# Fitting a minibinder to an Rv2525c-like protein

A surface rich in glycine and alanine offers a binder few side chains to grip, and any backbone polar group that is buried there needs a partner to replace water. This is the problem posed by our site on an Rv2525c-like glycoside hydrolase-like domain-containing protein from Actinomycetes. All structures and binding effects here are computed rather than measured, and they may be mistaken.

The target sequence is: MSLDRRSFLRRTGIGAAAAGAVAAGLAPSANAQSSVPGLPELSGLLPGGGPITNAGSSPQLGTIIDYSAGVPSAGAVRGAGHMGAIRYCSNRRPGAEWMLGKPLARPEADDFRANGLTVTSCYQYGKDATADWRGGEGAANHHAPIGIGIHYGAGGPAGSAMYVAIDDNPSRWEFDNQIAPYLRRWDQLLRGAGLVLGVYCNAPTIDWCRGQNLGTYYWQHGWGSNGIIHPLATMYQIPGHYPNIGGISSDVNRVYSVNYGQWGTSGGFSLPPLPQLPELPDLGSVQG

The starting 63-residue binder is: MDKIEEIIKKYEDYEEFFEEKYSIVGLLLFLVRQYFQENGLNDEKEMKKAFLEVLEEVKKREK

Folding the sequences together gives this model.
């Protein structure tokens, strides 16, 4: 729902928080507290190549979109001024057959690549009562192979990120007992597949993830974030802004790091070389 | 159970979740890598051989 659908209820809840966040966002204090004077923006200088983000979201390095209802042409995305898209490496859940943009497909990724646009991988199958993270470690055992398979099948390389969605405002109990086990197992499976864990979540959940060393990249949503853009947010999903791009209603995300786990273009930073996948034989008849 | 059969058994648990043939290839690459990692194996030539054998077996069983 929230990664791939803008529900009125979440927008309404974010709307009340966004009204407070707009007031706080117009006040320099929220952004100024995150932009410590004298600290430079240090792109790619941290050990291990992790993201570097200035609190308060400035300077942003550009925007990327995310969508689920269909697939806009890369030309339309570029023409709208965006650097690329965050794309679902997850299937449509039952009852959501309208999400024609799930999952990411190889031709879509090829179109983006041919047009100099980045692709960033994410995963969300369920929502609300069926949210993937509610099943803890066992849910990650089920979902991660699917997400990894779709990522590589779309032409995604080793070394890039998979952003795992926490499309909720969880309690501390839900985090400790369901989300942390879920993300820890995703991290293990992603590392085994040569990929890096990112997390889509609210600002408080970023703090909780850091407390347990979970995630390298953070894609923050605004609702449930108390008007704060977390200093470690790699990307921020702009609430209340849903342009139609190539016929598809889209979310727009600010990008704060040159490395956000993206793939698909030489226009961003490349991750270090990783072991190559074996050269594949003729694949035209795999699905006979 | 040999490595190919173990990998195929895991593949069969997931095959229904993939719409594209390239995603099935991506799944098989992941499962081969996972098997080698879990068994302390890091021979790239053997990994490629195992992947090709698994892929051929999947093609055979899909017919």
């Amino acid at each position: 729902m929230s990664l791939d659908r803008r529900s009125f209820l979440r927008r309404t809840g974010i709307g009340a928080a966004a009204a407070g966040a707009v007031a706080a966002g117009l006040a320099p204090s929220a952004n100024a507290q995150s932009s410590v004077p004298g600290l430079p923006e240090l792109s790619g200088l941290l050990p291990g190549g992790g993201p570097i983000t200035n609190a308060g979201s400035s300077p942003q390095l550009g925007t990327i979109i995310d969508y689920s209802a269909g697939v806009p042409s890369a030309g339309a995305v570029r023409g709208a001024g965006h650097m690329g898209a965050i794309r679902y490496c997850s299937n449509r859940r039952p009852g959501a057959e309208w999400m024609l943009g799930k999952p990411l497909a190889r031709p879509e990724a090829d179109d983006f690549r041919a047009n100099g646009l980045t692709v960033t991988s994410c995963y969300q199958y369920g929502k609300d009562a069926t949210a993937d993270w509610r099943g803890g470690e066992g849910a990650a055992n089920h979902h991660a192979p699917i997400g990894i398979g779709i990522h590589y099948g779309a032409g995604g390389p080793a070394g890039s990120a998979m952003y795992v969605a926490i499309d909720d405002n969880p309690s501390r109990w839900e985090f400790d007992n369901q989300i942390a086990p879920y993300l820890r197992r995703w991290d293990q499976l992603l590392r085994g597949a040569g990929l890096v864990l990112g997390v889509y979540c609210n600002a408080p959940t970023i703090d909780w993830c850091r407390g347990q060393n979970l995630g390298t990249y953070y894609w923050q949503h605004g609702w449930g974030s108390n008007g704060i853009i977390h200093p470690l947010a790699t990307m921020y999903q702009i609430p209340g802004h849903y342009p139609n791009i190539g016929g598809i209603s889209s979310d727009v995300n600010r990008v704060y790091s040159v490395n956000y786990g993206q793939w698909g273009t030489s226009g961003g930073f490349s991750l270090p070389p990783l072991p190559q996948l074996p050269e594949l034989p003729d694949l035209g008849s795999v699905q006979g | 159970m040999d490595k190919i059969e173990e990998i195929i058994k895991k593949y069969e648990d997931y095959e229904e979740f993939f719409e594209e043939k390239y995603s099935i290839v991506g799944l098989l690459l992941f499962l081969v890598r996972q098997y080698f990692q879990e068994n302390g194996l890091n021979d790239e030539k053997e990994m490629k051989k195992a992947f090709l054998e698994v892929l051929e077996e999947v093609k055979k069983r899909e017919k």

Each variant is built from, and compared with, the best design so far, called the reference.

## F17Y

With F17Y, predicted binding comes out stronger than for the starting design, which has no reliable placement on the target. Tyr17, in the binder's first helix, lays its ring against target His142 and Ile146, while its backbone hydrogen-bonds to target Asn91. These contacts give the added hydroxyl no clear role, so they do not fully explain the gain. The variant becomes the reference.

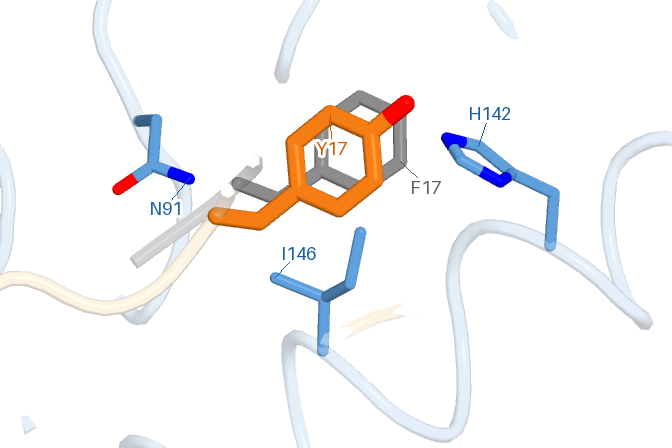
F17Y beside target Asn91, His142 and Ile146, with the old side chain gray, the new one orange and target residues blue. These views use one predicted model apiece and draw its polar contacts as dashes; some don't hold up in repeat predictions, and the text doesn't count them.

## D13K

After D13K, the binder is predicted to hold the target far more loosely, and it no longer finds a dependable pose. Binder Asp13 has no lasting target contact, so the cause may be indirect: reversing its charge could disturb the first helix. The mutation is discarded.

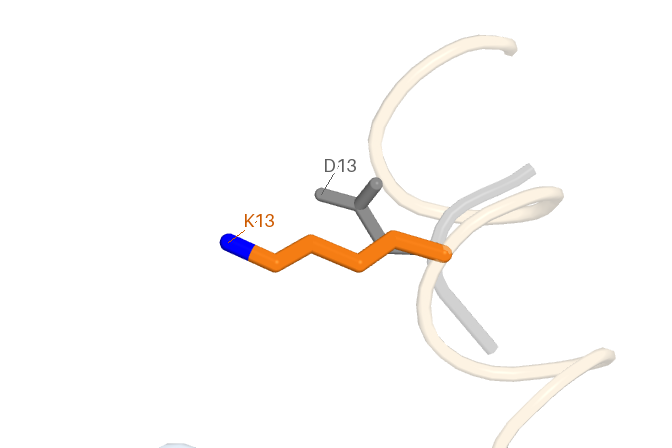
D13K laid onto the earlier pose, with no target residue near enough to draw.

## I4V/D13K/I24K

The combination I4V/D13K/I24K greatly weakens the predicted interaction. None of these binder positions touches the target consistently in the reference, yet the pose again becomes uncertain. D13K does this much alone, so we learn little about its companions. The reference stands.

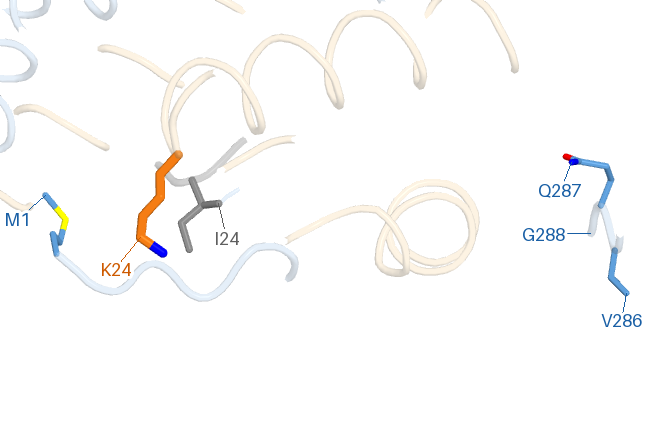
I24K with target Met1, Val286, Gln287 and Gly288.

## Y14F/S23T/L29I

For Y14F/S23T/L29I, computed binding improves, and all three mutations are kept. Binder Phe14 gives up the tyrosine's hydrogen bond to the backbone of target Asn141 but still rests on His142, Pro145 and Ile146, suggesting that the ring is what matters. In the second helix, Ile29 gains contact with target Tyr152, whereas Thr23 only grazes the Ile150 region that Ser23 lay against.

As the pose shifts, binder Tyr22 gains a hydrogen bond to the backbone of target Arg106, and binder Glu19 loses a salt bridge to target Arg92. No single mutation can be credited.

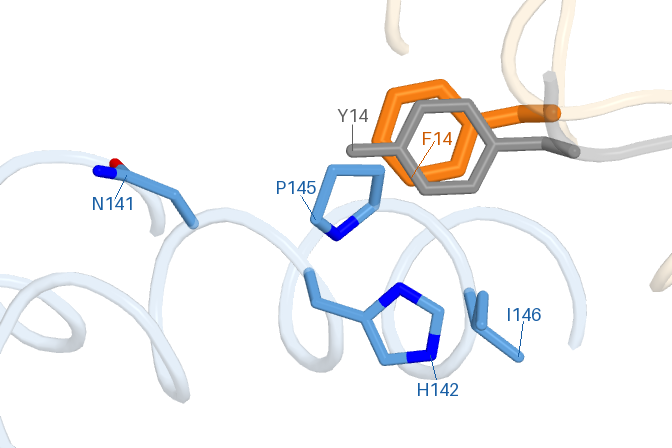
Y14F with target Asn141, His142, Pro145 and Ile146.

## F30P/E44P/F51Y

With F30P/E44P/F51Y, predicted binding comes out far weaker, and no reliable pose remains. In the reference, binder Phe30 covers an apolar patch of target Pro145, Ile148 and Ala193, while Glu44 and Phe51 contribute little direct contact. Proline removes that ring and, lacking an amide hydrogen, can disrupt a helix. Prolines in both the second and third helices are plausible culprits, although neither is tested alone. The set is dropped.

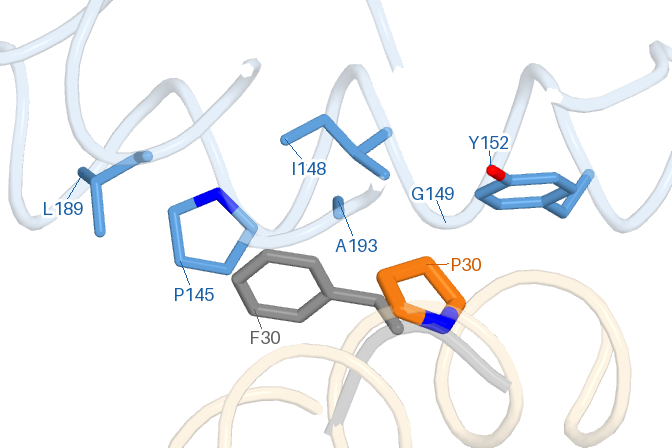
F30P laid onto the earlier pose, near target Pro145, Ile148, Tyr152 and Ala193.

## V25Q/K59N/K63D

After V25Q/K59N/K63D, the modelled hold on the target is much looser. Binder Gln25 meets target Leu283 as valine did, but a polar amide is probably a poorer partner for leucine. Position 59 only brushes the target, and position 63 stays free. The shifted pose also separates binder Phe18 from target Ile150 and breaks the bond from binder Tyr22 to target Arg106. These mutations are not retained.

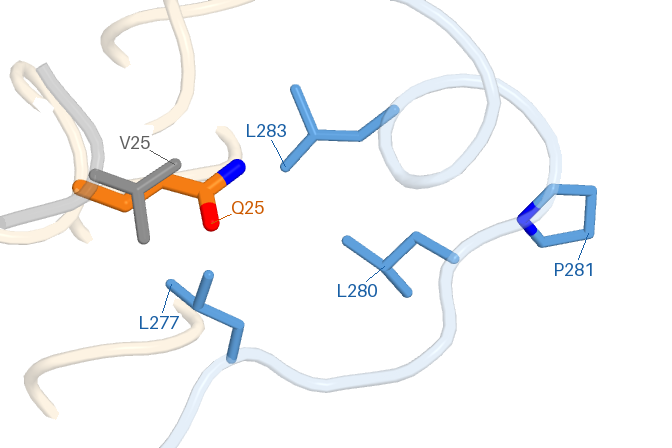
V25Q with target Leu277, Leu280, Pro281 and Leu283.

## K21S/I24K

The pair K21S/I24K greatly strengthens the predicted interaction and gives a new reference. Binder Ser21 lies against target Ile14, where lysine made no lasting contact, while Lys24 stays clear of the target. In the shifted pose, binder Val25 gains target Ile14 and Ala17, and binder Tyr22 gains Pro107. A smaller residue at 21 may let this alanine- and glycine-rich target segment approach, though the two mutations are not separated. Evidently Lys24 can belong to a favorable design.

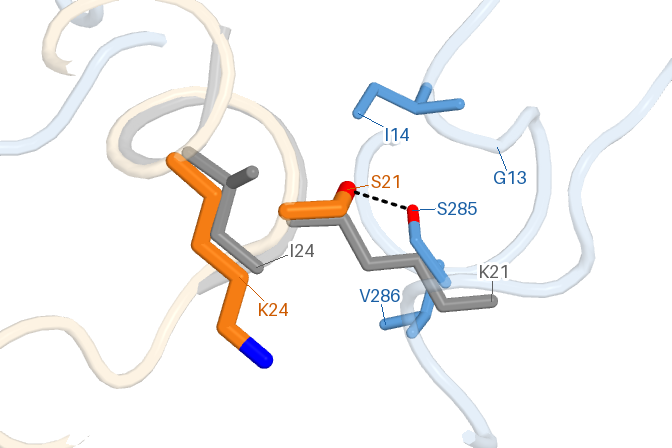
K21S/I24K, with the old binder laid onto the new pose, near target Gly13, Ile14, Ser285 and Val286.

## F14Q/R33L/F51L

For F14Q/R33L/F51L, computed binding worsens, and the reference is unchanged. Binder Gln14 merely grazes target Pro145, giving up the ring's broad contact. Binder Arg33 hydrogen-bonds to the backbone of target Gly25 and Ala27 and lies along Leu26, Tyr152 and Ala193; leucine cannot make those bonds and keeps only Ala193. Binder Leu51 meets target Leu274 instead of the Ala18, Val22 and Leu26 covered by phenylalanine. Any of these losses could contribute.

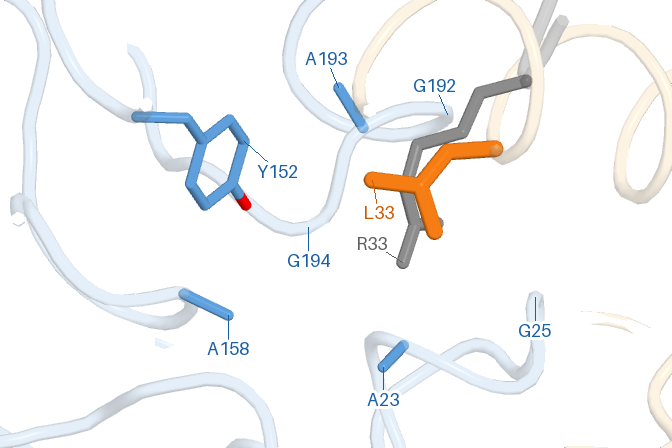
R33L with target Gly25, Tyr152, Gly192 and Ala193.

## K9E

With K9E, predicted binding comes out about equal to that of the reference. Neither side chain at binder position 9 engages the target steadily, and the shifted pose trades some contacts for others. Charge reversal thus seems tolerated here, unlike at position 13. The mutation is not carried forward.

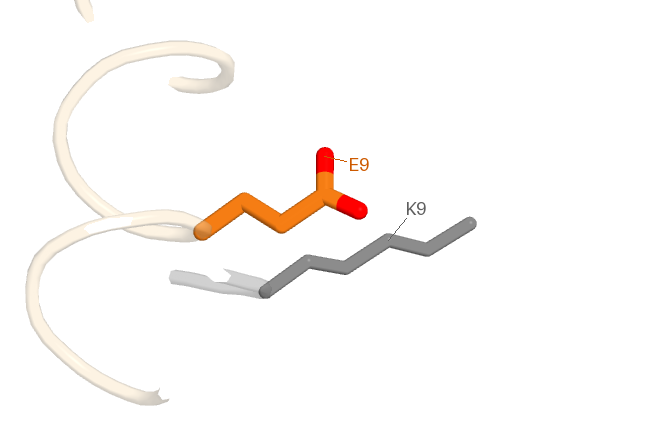
K9E, with no target residue close enough to be shown.

## K59E

After K59E, the binder is expected to hold on about as tightly as the reference. Binder Lys59 only skims target Leu283, whereas Glu59 hydrogen-bonds to the backbone of target Gly15. Meanwhile, binder Leu55 loses Leu283. An added hydrogen bond need not bring a net gain, since it replaces bonds to water. Lys59 stays.

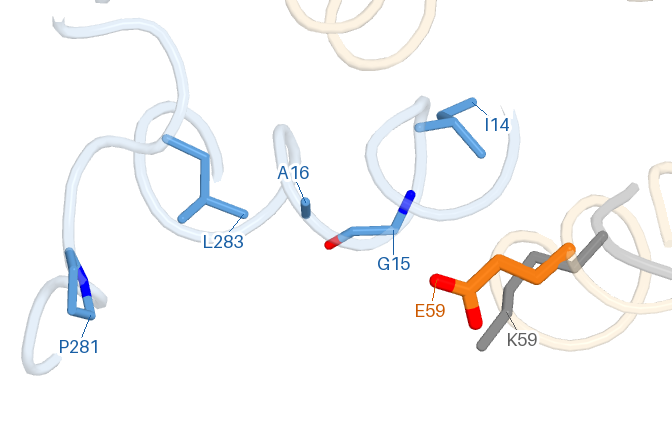
K59E with target Ile14, Gly15, Ala16 and Leu283.

## Y17F/E19D/E20Q

The set Y17F/E19D/E20Q leaves the predicted interaction essentially alone and is not adopted. Binder Phe17 keeps the backbone bond to target Asn91 and the contacts with His142 and Ile146. In the binder's loop, Asp19 and Gln20 just brush target Arg5 and Phe8, respectively. The hydroxyl at 17 appears dispensable in this background, despite the earlier gain from F17Y.

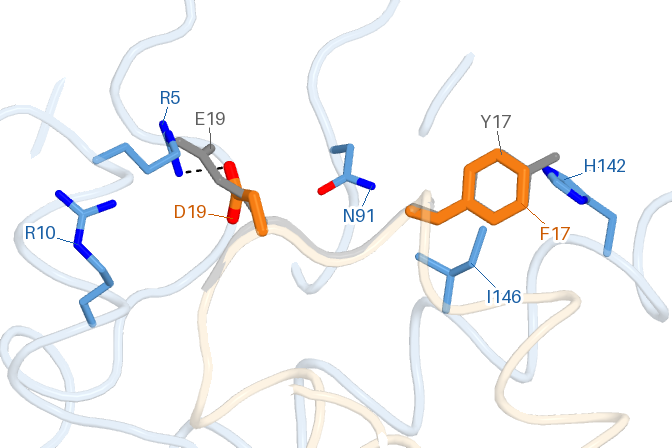
Y17F and E19D with target Arg5, Arg10, Asn91, His142 and Ile146.

## S21G/Y22D/T23Q

For S21G/Y22D/T23Q, computed binding holds about level. Binder Tyr22 touches target Leu9, Ala105, Arg106, Pro107 and Gly153 and bonds to the Arg106 backbone. Asp22 keeps only Gly153 of these, but reaches Ala21 and hydrogen-bonds to the backbone of Ala18. Binder Gly21 bonds through its backbone to target Thr12, and Gln23 stays on Ile150. New backbone bonds from binder Phe18 and Glu19 may help offset the lost ring. The reference is retained.

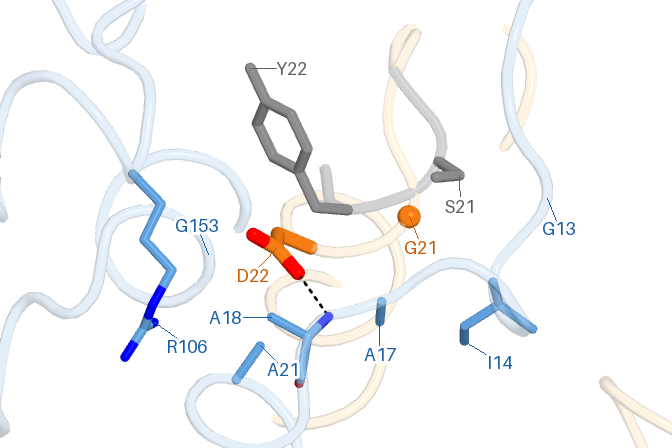
Y22D and S21G with target Gly13, Ile14, Ala18, Ala21, Arg106 and Gly153.

## Y22D/L55I

With Y22D/L55I, predicted binding comes out weaker. Here binder Asp22 touches only target Gly153, with no hydrogen bond to replace the tyrosine's contacts. Binder Ile55 keeps target Ile14 and Ala18 but loses Leu283, and binder Arg33 loses its bond to the backbone of target Ala27. The cost may come from an uncompensated aspartate, the altered branching at 55, or both. The pair is set aside.

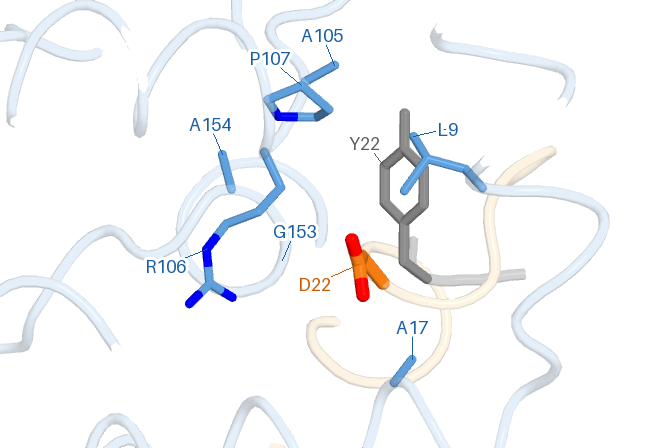
Y22D near target Ala105, Arg106, Pro107 and Gly153.

## Y22D/Q34L/Q37S

After Y22D/Q34L/Q37S, the binder is predicted to hold the target more tightly, and the set is kept. Binder Asp22 again hydrogen-bonds to the backbone of target Ala18. Leu34 settles against target Leu189 and Gly192, which glutamine only grazed, and Ser37 preserves contact with Gly192. Binder Ser21 also gains target Ala16 and Ala17.

Matching leucine to an apolar patch is a reasonable explanation, but no variant isolates it. Y22D appears in level, weaker and stronger predictions, so it cannot be called beneficial by itself.

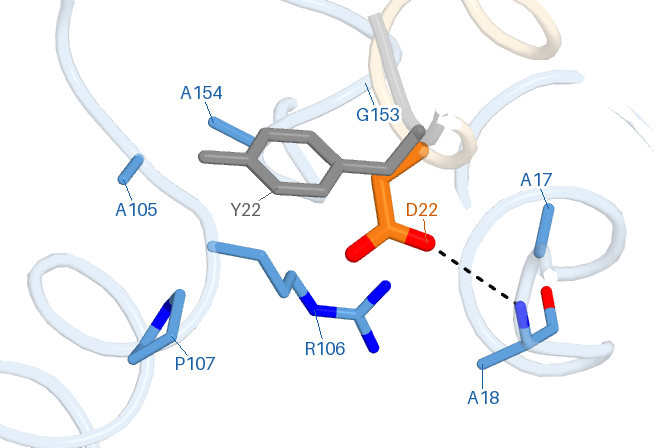
Y22D near target Ala17, Ala18, Arg106 and Gly153.

## The resulting design

This last variant is the best overall, with a confidently modelled interface and far stronger predicted binding than the start. It carries Y14F/F17Y/K21S/Y22D/S23T/I24K/L29I/Q34L/Q37S.

Its sequence is: MDKIEEIIKKYEDFEEYFEESDTKVGLLIFLVRLYFSENGLNDEKEMKKAFLEVLEEVKKREK

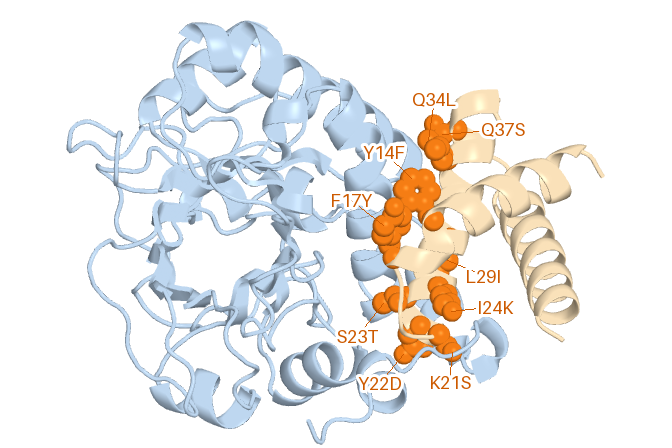
The final complex, with the target pale blue, the binder pale orange and side chains that differ from the start as orange spheres.

## What the target asks of a binder

The predictions favor apolar cover for the target helix running from His142 to Tyr152. Aromatic rings at binder positions 14, 17, 18 and 30 provide much of it, with no evident need for a hydroxyl at 14 or 17. Binder Ile29 adds contact with target Tyr152, and Leu34 extends the interface to Leu189.

Along the target's stretch from Thr12 to Pro28, the models favor close packing combined with backbone hydrogen bonds. A small residue suits binder position 21, while apolar Val25, Phe51 and Leu55 meet target Ile14, Ala17, Val22 and Leu26. Binder Arg33 supplies both packing and hydrogen bonds, and Lys24, without steady contact when introduced, ends up bonded to the backbone of target Thr12. Aspartate at 22 appears acceptable when it reaches the Ala18 backbone.

The predictions argue most directly against lysine at binder position 13. Evidence from combined mutations also discourages prolines in the helices, glutamine at 14 or 25, and replacing Arg33 or Phe51 with leucine.